Antibody replacements at the interface with a bacterial STAS-like domain-containing protein

Target sequence: MTQSRVSVAKDFSKYPAGRFIADGPASGEEFRERFLLPALRNNNSLIIELDGTRGYGSSFLEEAFGGAVREGFGPDFVRESIELVTDDESLKEEIYDYIDHGANPE

Starting antibody Fv, with heavy (HC) and light (LC) chains each numbered sequentially: VH: QITLKESGPTLVKPTQTLTLTCTVSGFSVTKHEMHWIRQPPGKALEWLGVILVTGGAKYNAAFMSRLTITKDNSKNQVVLTMNNMDPVDTATYYCARLDLDDDADDYWGQGTLVTVSS VL: DIQMTQSPSSLSASVGDRVTITCKASQDVDKYLAWYQQKPGKAPKLLIYDASSRYTGVPDRFSGSGYGTDFTFTISSLQPEDIATYFCQQDKKLPFTFGQGTKLEIK

Here is the predicted structure of the unmutated complex.
Amino acid sequence: MTQSRVSVAKDFSKYPAGRFIADGPASGEEFRERFLLPALRNNNSLIIELDGTRGYGSSFLEEAFGGAVREGFGPDFVRESIELVTDDESLKEEIYDYIDHGANPE
Amino acid sequence: QITLKESGPTLVKPTQTLTLTCTVSGFSVTKHEMHWIRQPPGKALEWLGVILVTGGAKYNAAFMSRLTITKDNSKNQVVLTMNNMDPVDTATYYCARLDLDDDADDYWGQGTLVTVSS
Amino acid sequence: DIQMTQSPSSLSASVGDRVTITCKASQDVDKYLAWYQQKPGKAPKLLIYDASSRYTGVPDRFSGSGYGTDFTFTISSLQPEDIATYFCQQDKKLPFTFGQGTKLEIK
Repeated sequence: MTQSRVSVAKDFSKYPAGRFIADGPASGEEFRERFLLPALRNNNSLIIELDGTRGYGSSFLEEAFGGAVREGFGPDFVRESIELVTDDESLKEEIYDYIDHGANPE
Repeated sequence: QITLKESGPTLVKPTQTLTLTCTVSGFSVTKHEMHWIRQPPGKALEWLGVILVTGGAKYNAAFMSRLTITKDNSKNQVVLTMNNMDPVDTATYYCARLDLDDDADDYWGQGTLVTVSS
Repeated sequence: DIQMTQSPSSLSASVGDRVTITCKASQDVDKYLAWYQQKPGKAPKLLIYDASSRYTGVPDRFSGSGYGTDFTFTISSLQPEDIATYFCQQDKKLPFTFGQGTKLEIK
């Protein structure tokens, strides 16, 4: 499994916001399509650096990570394919929860 | 050597469209968010918008109905377009790279004064 | 939008004096507060970022402190070359917003 790395703050936006591409730039859907799905489709491991942004909304996180499950990847496969790097453990727990419930959000 | 330089008209008539170009040397506009900021004479700075690494733009709501920011990666340029100029839009316009974090870097163009008058 | 209120609007001091300028945000900006120096006809120059970190090449006499909504900028010993307008900026949320500035003059 090849490993790659993305910094949300440096490679995407310091101000991630919104659920869908239609909501504007730097949405959860956009992050999923640009970085997460390519890694999952190629069976690559992805290190995701989460620090350096000015925060994350729940709609952004749920669409990016829960949305990967809705794209047809099992929750365990998504979990195993990513490594979340942040000083905020509650953020990690929130993201894993979205992955685990991606098929049935809310 | 990092440089940012704003170019475009210095005099614009009311209702006309302003187009300013920020030409960047010393780094790639594909790797950094680029900001447009203006300063009316004797007043505070006003943030206009940012173009993201990905090519999307975010705008100050006060201007978003008449403001467009784009970039030309091949020329390493960022372009500001502002429609329906009014005398109150008279200001010095700056482009800037504002990396205000642990790896802080602060680069501003020299600014260009745009006067909106009959 | 987060309003930045700066005090005082102007200040006159002697060389060697300690100068203090304050900035108050209308909402919590955590540490995401910068201080700039601007001389007439020039672009702003960054002095302080993250409330208290000096930018590269900035002399030790410039310092900042604060967190949340209340911030202070200090020049410990005023020099003749420090004549300028100083202002704060929050970079917690877009749109970035700026204080109106403090015009600093030498007596």

All structures and binding effects here are model predictions, so experiments might show something different.

1. HC Leu52Tyr changes a CDR-H2 residue that rests against target Ser13. The modelled interaction gets much weaker than that of the starting design. No reliable binding pose emerges, perhaps because the aromatic ring needs more room than this site offers.

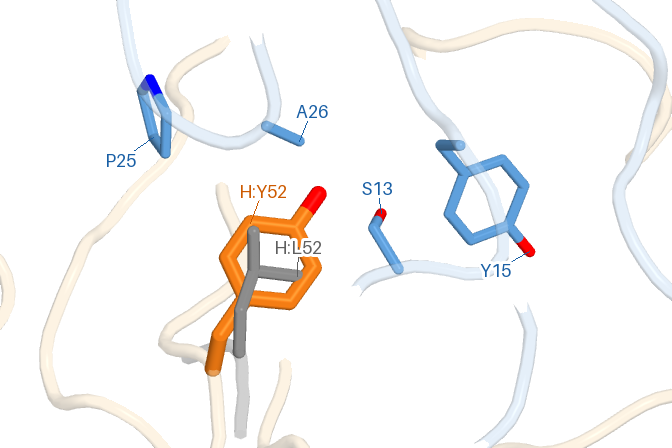
HC Leu52Tyr is shown with the old side chain gray, the new one orange, and target Ser13, Tyr15, Pro25 and Ala26 blue. In every panel, a dashed line is a polar contact in that particular model; the discussion ignores those that don't recur across predictions.

2. HC Leu100Asp alters a CDR-H3 residue that makes a backbone hydrogen bond to target Arg54. The prediction is essentially unchanged, and leucine stays. The aspartate forms salt bridges with target Lys14 and Arg54, but HC Asp103 loses its bridge to target Lys10, which may offset the gain.

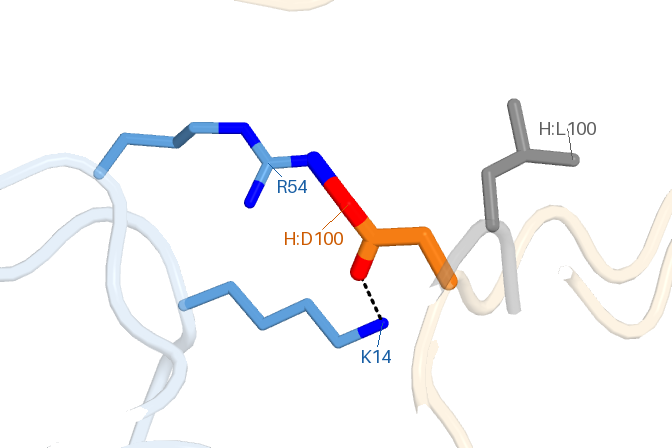
HC Leu100Asp is shown with target Lys14 and Arg54.

3. LC Leu94Ile puts an isomer in place of the CDR-L3 leucine lying against target Tyr15. The calculation strongly disfavors it. The antibody can no longer be placed with confidence, suggesting that shape matters here: isoleucine is similarly hydrophobic but branches closer to the backbone.

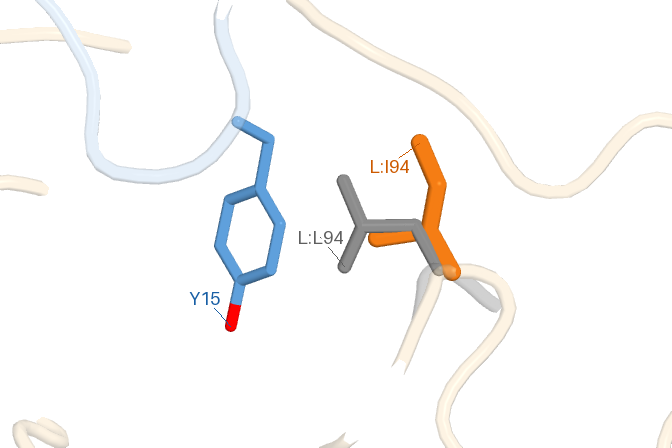
LC Leu94Ile is overlaid on the earlier pose beside target Tyr15.

4. This mutant combines HC Gly56Glu in CDR-H2, LC Tyr32Leu in CDR-L1 and LC Leu94Thr. The glycine grazes target Pro25, the tyrosine lies against target Arg54, and the leucine meets target Tyr15. The combination comes out far behind in the prediction. Its pose is uncertain; disturbing two packing contacts could be responsible, though the effects cannot be separated.

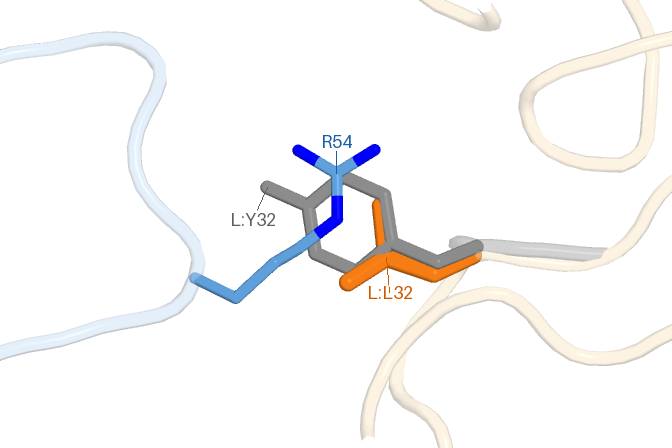
LC Tyr32Leu is overlaid on the earlier pose beside target Arg54.

5. HC Lys58Gly in CDR-H2 and HC Asp101Arg in CDR-H3 accompany LC Leu94Ile. The lysine hydrogen-bonds to the backbone of target Tyr15, the aspartate pairs with target Lys14, and the leucine contacts target Tyr15. This is expected to be a much weaker binder. No dependable pose results. Arginine could repel target Lys14, but LC Leu94Ile already causes a large setback alone.

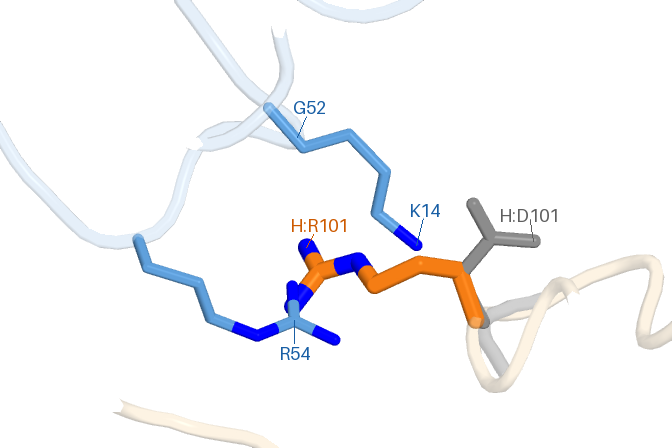
HC Asp101Arg is overlaid on the earlier pose with target Lys14, Gly52 and Arg54.

6. HC Asp99Asn neutralizes a CDR-H3 residue that only brushes target Lys14. The mutant comes out about level in the prediction and is not kept. Asparagine hydrogen-bonds to that lysine, possibly making up for the lost charge attraction.

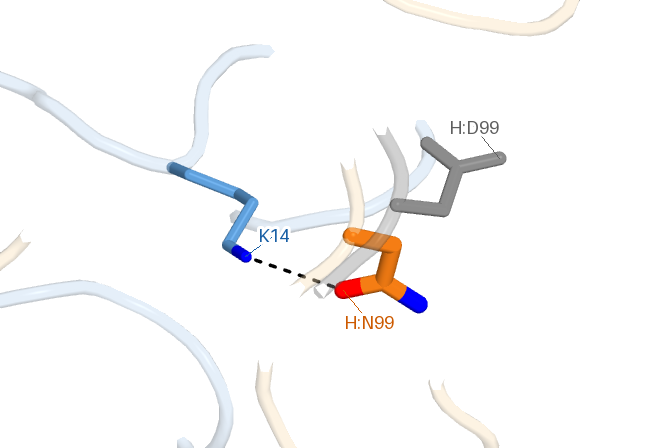
HC Asp99Asn is shown with target Lys14.

7. LC Leu94Val shortens the side chain that meets target Tyr15. The modelled interaction gets weaker, leaving the starting antibody as the best design so far. The pose is unreliable, but valine branches early like isoleucine, so leucine's particular reach and shape probably matter.

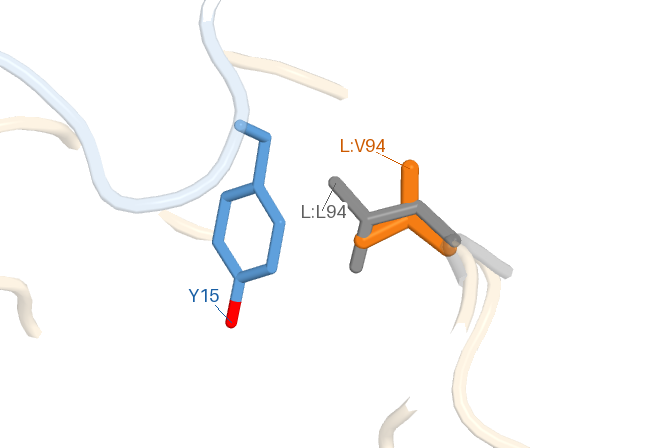
LC Leu94Val is shown with target Tyr15.

8. HC Asp106Val in CDR-H3 joins LC Lys92Asp and LC Phe96Trp in CDR-L3. The old aspartate has no persistent target contact, the lysine skims target Tyr15 and Arg54, and the phenylalanine rests against Tyr15. The calculation strongly favors this mutant, and all three replacements carry forward. Tryptophan hydrogen-bonds to target Tyr15, while HC Asp101 gains a salt bridge to target Arg54 and HC Asp103 loses its bridge to target Lys10. The indole NH, a donor that phenylalanine lacks, plausibly contributes, although its effect is not isolated.

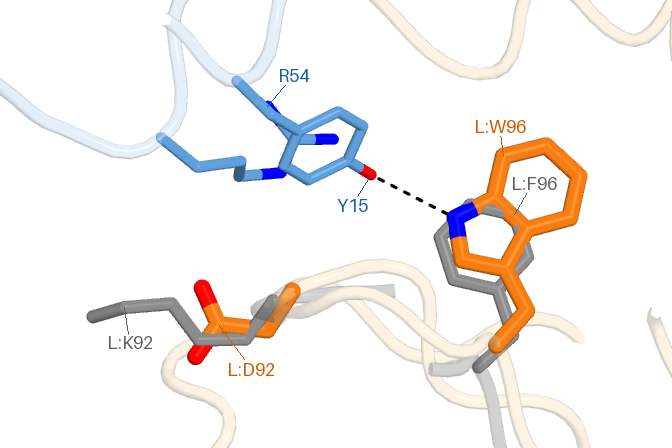
LC Lys92Asp and LC Phe96Trp are shown with target Tyr15 and Arg54.

9. HC Thr54Trp in CDR-H2 comes with LC Tyr32Glu and LC Trp96Met. The threonine lies against target Phe12 and Arg34, with a backbone hydrogen bond to the latter; the tyrosine contacts target Arg54, and the tryptophan bonds to target Tyr15. The set is computed to be highly unfavorable. With no trustworthy pose, crowding at HC 54 and the loss of two LC aromatic rings are only possible explanations.

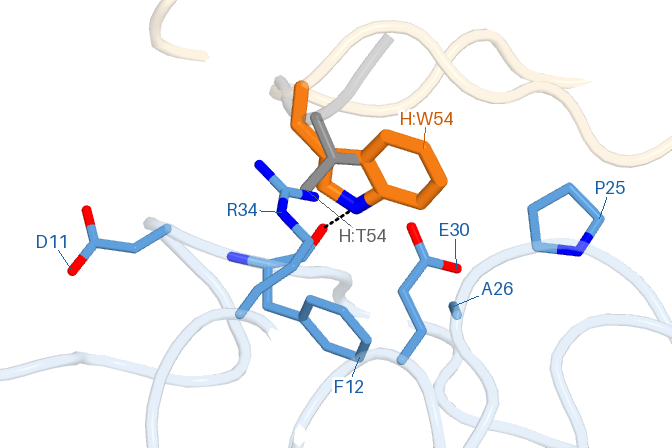
HC Thr54Trp is shown with target Phe12, Glu30, Arg34 and nearby residues.

10. HC Leu52Glu places a carboxylate where leucine touches target Ser13. The modelled interaction gets stronger, making this the best design so far. Glutamate preserves the packing and adds a hydrogen bond to that serine. A flexible chain with a polar tip seems to suit this small polar partner better than leucine or bulky tyrosine.

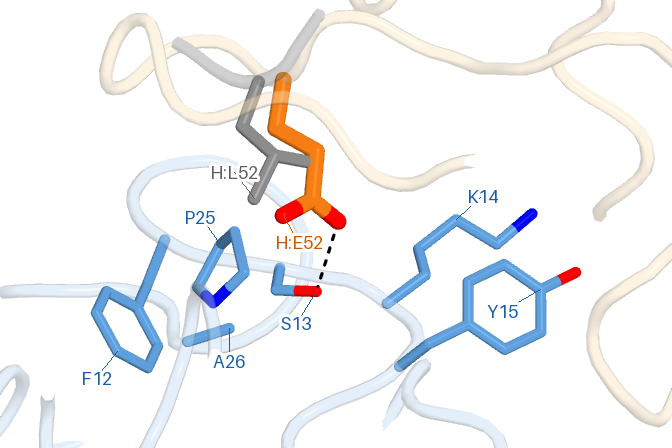
HC Leu52Glu is shown with target Phe12, Ser13, Lys14, Tyr15, Pro25 and Ala26.

11. HC Glu52Leu, LC Asp92Ile and LC Trp96Phe change, respectively, a hydrogen-bond partner of target Ser13, a marginal neighbor of target Tyr15 and Arg54, and a hydrogen-bond partner of Tyr15. The mutant falls far behind in the prediction. Leucine and phenylalanine still pack, and isoleucine remains marginal. Losing both hydrogen bonds probably outweighs the one HC Glu33 gains to the backbone of target Lys14.

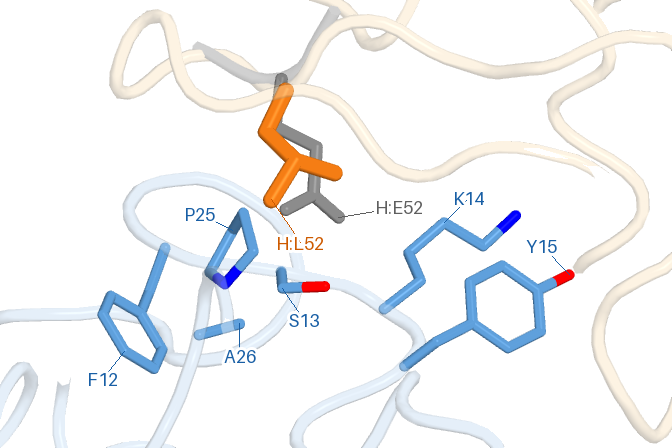
HC Glu52Leu is shown with target Ser13, Lys14, Tyr15 and their neighbors.

12. HC Leu100Tyr enlarges the residue whose backbone bonds to target Arg54. The computed effect is roughly neutral, so leucine remains. Tyrosine loses that bond and only grazes target Lys14; the contacts do not explain why this costs so little.

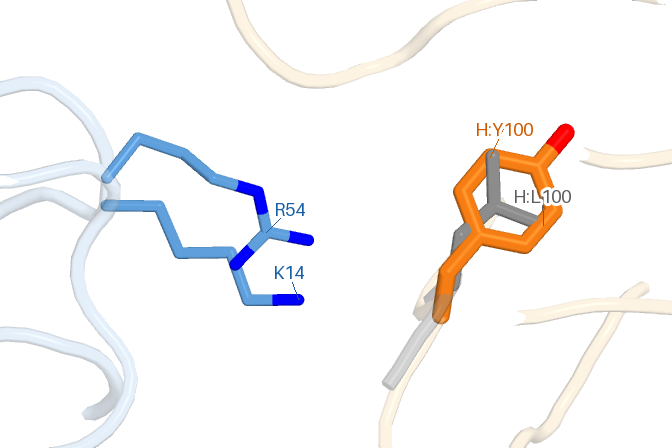
HC Leu100Tyr is shown with target Lys14 and Arg54.

13. HC Thr54Glu adds a charge where threonine meets target Phe12 and Arg34. A much weaker binder is expected. Glutamate keeps the backbone bond to target Arg34, adds a backbone-to-backbone bond with target Phe12, and lies against target Phe12, Ala26 and Glu30. Repulsion from Glu30 probably outweighs these contacts, and HC Val53 also loses its packing against target Phe12.

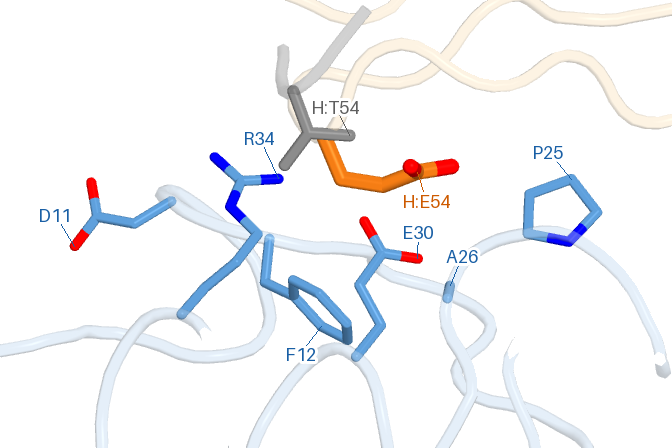
HC Thr54Glu is shown among target residues including Phe12, Ala26, Glu30 and Arg34.

14. HC Val53Thr in CDR-H2 is combined with LC Asp92Glu and LC Leu94Tyr. The valine rests against target Asp11 and Phe12, the aspartate skims target Tyr15 and Arg54, and the leucine contacts Tyr15. The calculation heavily disfavors the mutant. Threonine trades packing for a hydrogen bond to the backbone of target Asp11, glutamate stays peripheral, and tyrosine still meets target Tyr15. Lost nonpolar contact or a poorer fit at LC 94 could be responsible.

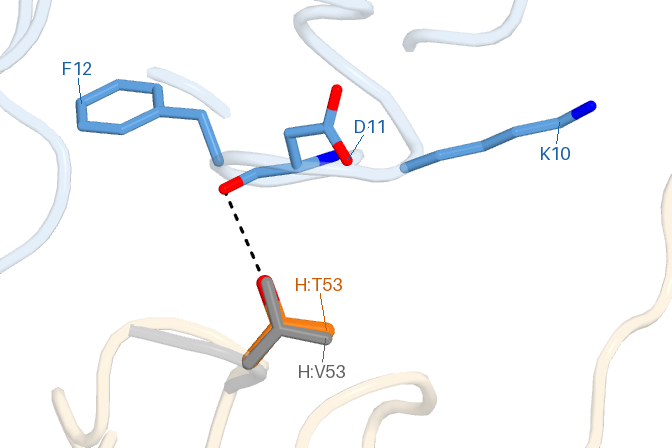
HC Val53Thr is shown with target Lys10, Asp11 and Phe12.

15. HC Thr54Gln, HC Leu100Gln and LC Asp92Lys come together. The threonine contacts target Phe12 and Arg34, the leucine's backbone bonds to target Arg54, and the aspartate brushes target Tyr15 and Arg54. The mutant comes out ahead in the prediction, and all three replacements are kept. HC Gln54 preserves threonine's contacts, HC Gln100 just reaches target Lys14, and LC Lys92 stays peripheral. HC Asp99 gains a salt bridge with target Lys14, which may help, and neutral glutamine presumably avoids repelling target Glu30. No single replacement can take the credit.

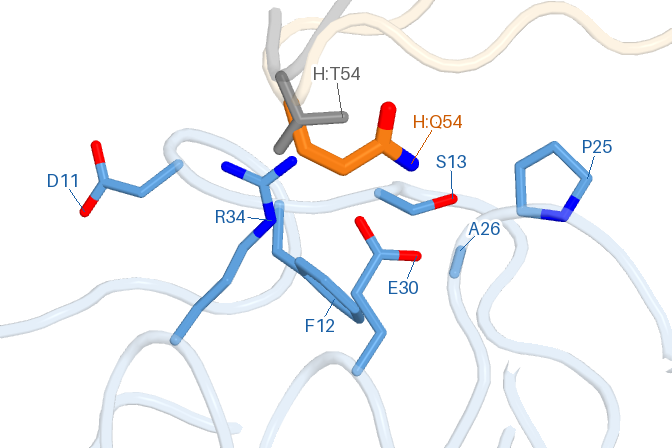
HC Thr54Gln is shown with target Phe12, Glu30, Arg34 and surrounding residues.

16. HC Gly56Ala and LC Tyr32Phe accompany LC Asp91Gly in CDR-L3. The old glycine grazes target Pro25 and the tyrosine lies against target Arg54. The aspartate makes backbone hydrogen bonds to target Tyr15 and Arg54, plus a salt bridge to that arginine. The modelled interaction gets far weaker. No convincing pose remains, and removal of the salt bridge is one plausible cause.

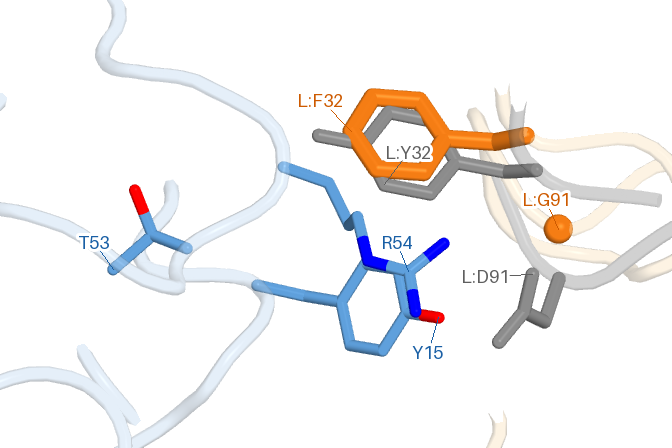
LC Asp91Gly and LC Tyr32Phe are shown with target Tyr15, Thr53 and Arg54.

17. HC Gln54Thr, LC Lys92Ile and LC Trp96Phe alter residues that respectively contact target Phe12 and Arg34, skim target Tyr15 and Arg54, and hydrogen-bond to Tyr15. Together they are computed to be very unfavorable. The first two positions keep their contacts, while phenylalanine offers only packing. The missing hydrogen bond is a likely cause, although both mutants that restore this phenylalanine also carry LC Ile92.

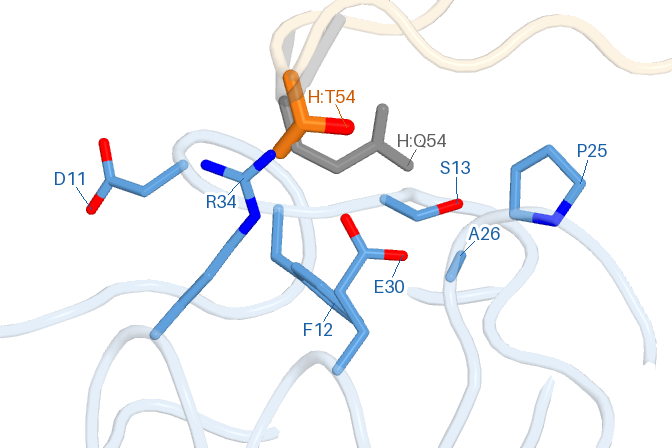
HC Gln54Thr is shown with target Phe12, Glu30, Arg34 and surrounding residues.

The best design overall is mutant 15, which has a confidently modelled interface and is expected to be a much stronger binder than the starting antibody. It differs from the start by HC Leu52Glu, Thr54Gln, Leu100Gln and Asp106Val, and by LC Phe96Trp.

Final sequence: VH: QITLKESGPTLVKPTQTLTLTCTVSGFSVTKHEMHWIRQPPGKALEWLGVIEVQGGAKYNAAFMSRLTITKDNSKNQVVLTMNNMDPVDTATYYCARLDQDDDADVYWGQGTLVTVSS VL: DIQMTQSPSSLSASVGDRVTITCKASQDVDKYLAWYQQKPGKAPKLLIYDASSRYTGVPDRFSGSGYGTDFTFTISSLQPEDIATYFCQQDKKLPWTFGQGTKLEIK

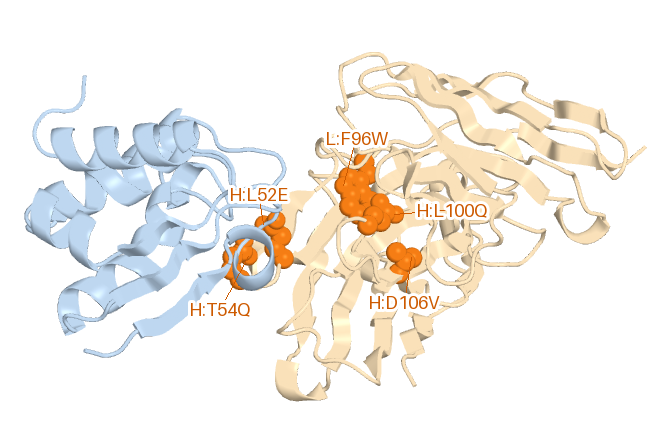
The final complex is shown with the target pale blue, the binder pale orange, and side chains that differ from the start as orange spheres.

Against this target, the predictions favor acidic side chains facing target Lys14 and Arg54, supplied by HC Asp99, HC Asp101 and LC Asp91, with the ring of LC Tyr32 against the arginine. Around target Tyr15, they favor leucine at LC 94 and, on evidence from combined replacements, a hydrogen-bonding tryptophan at LC 96, while HC Lys58 bonds to the target backbone. In CDR-H2, the preferred pattern is glutamate at HC 52 for target Ser13, nonpolar valine at HC 53 beside target Asp11, and a neutral polar residue such as glutamine at HC 54 against target Phe12 and Arg34. HC 100 tolerates varied side chains.

The calculations argue against tyrosine at HC 52, early-branching side chains at LC 94, and negative charge at HC 54 near target Glu30. Less directly, they also discourage removing the carboxylate at LC 91 or the aromatic rings at LC 32 and LC 96.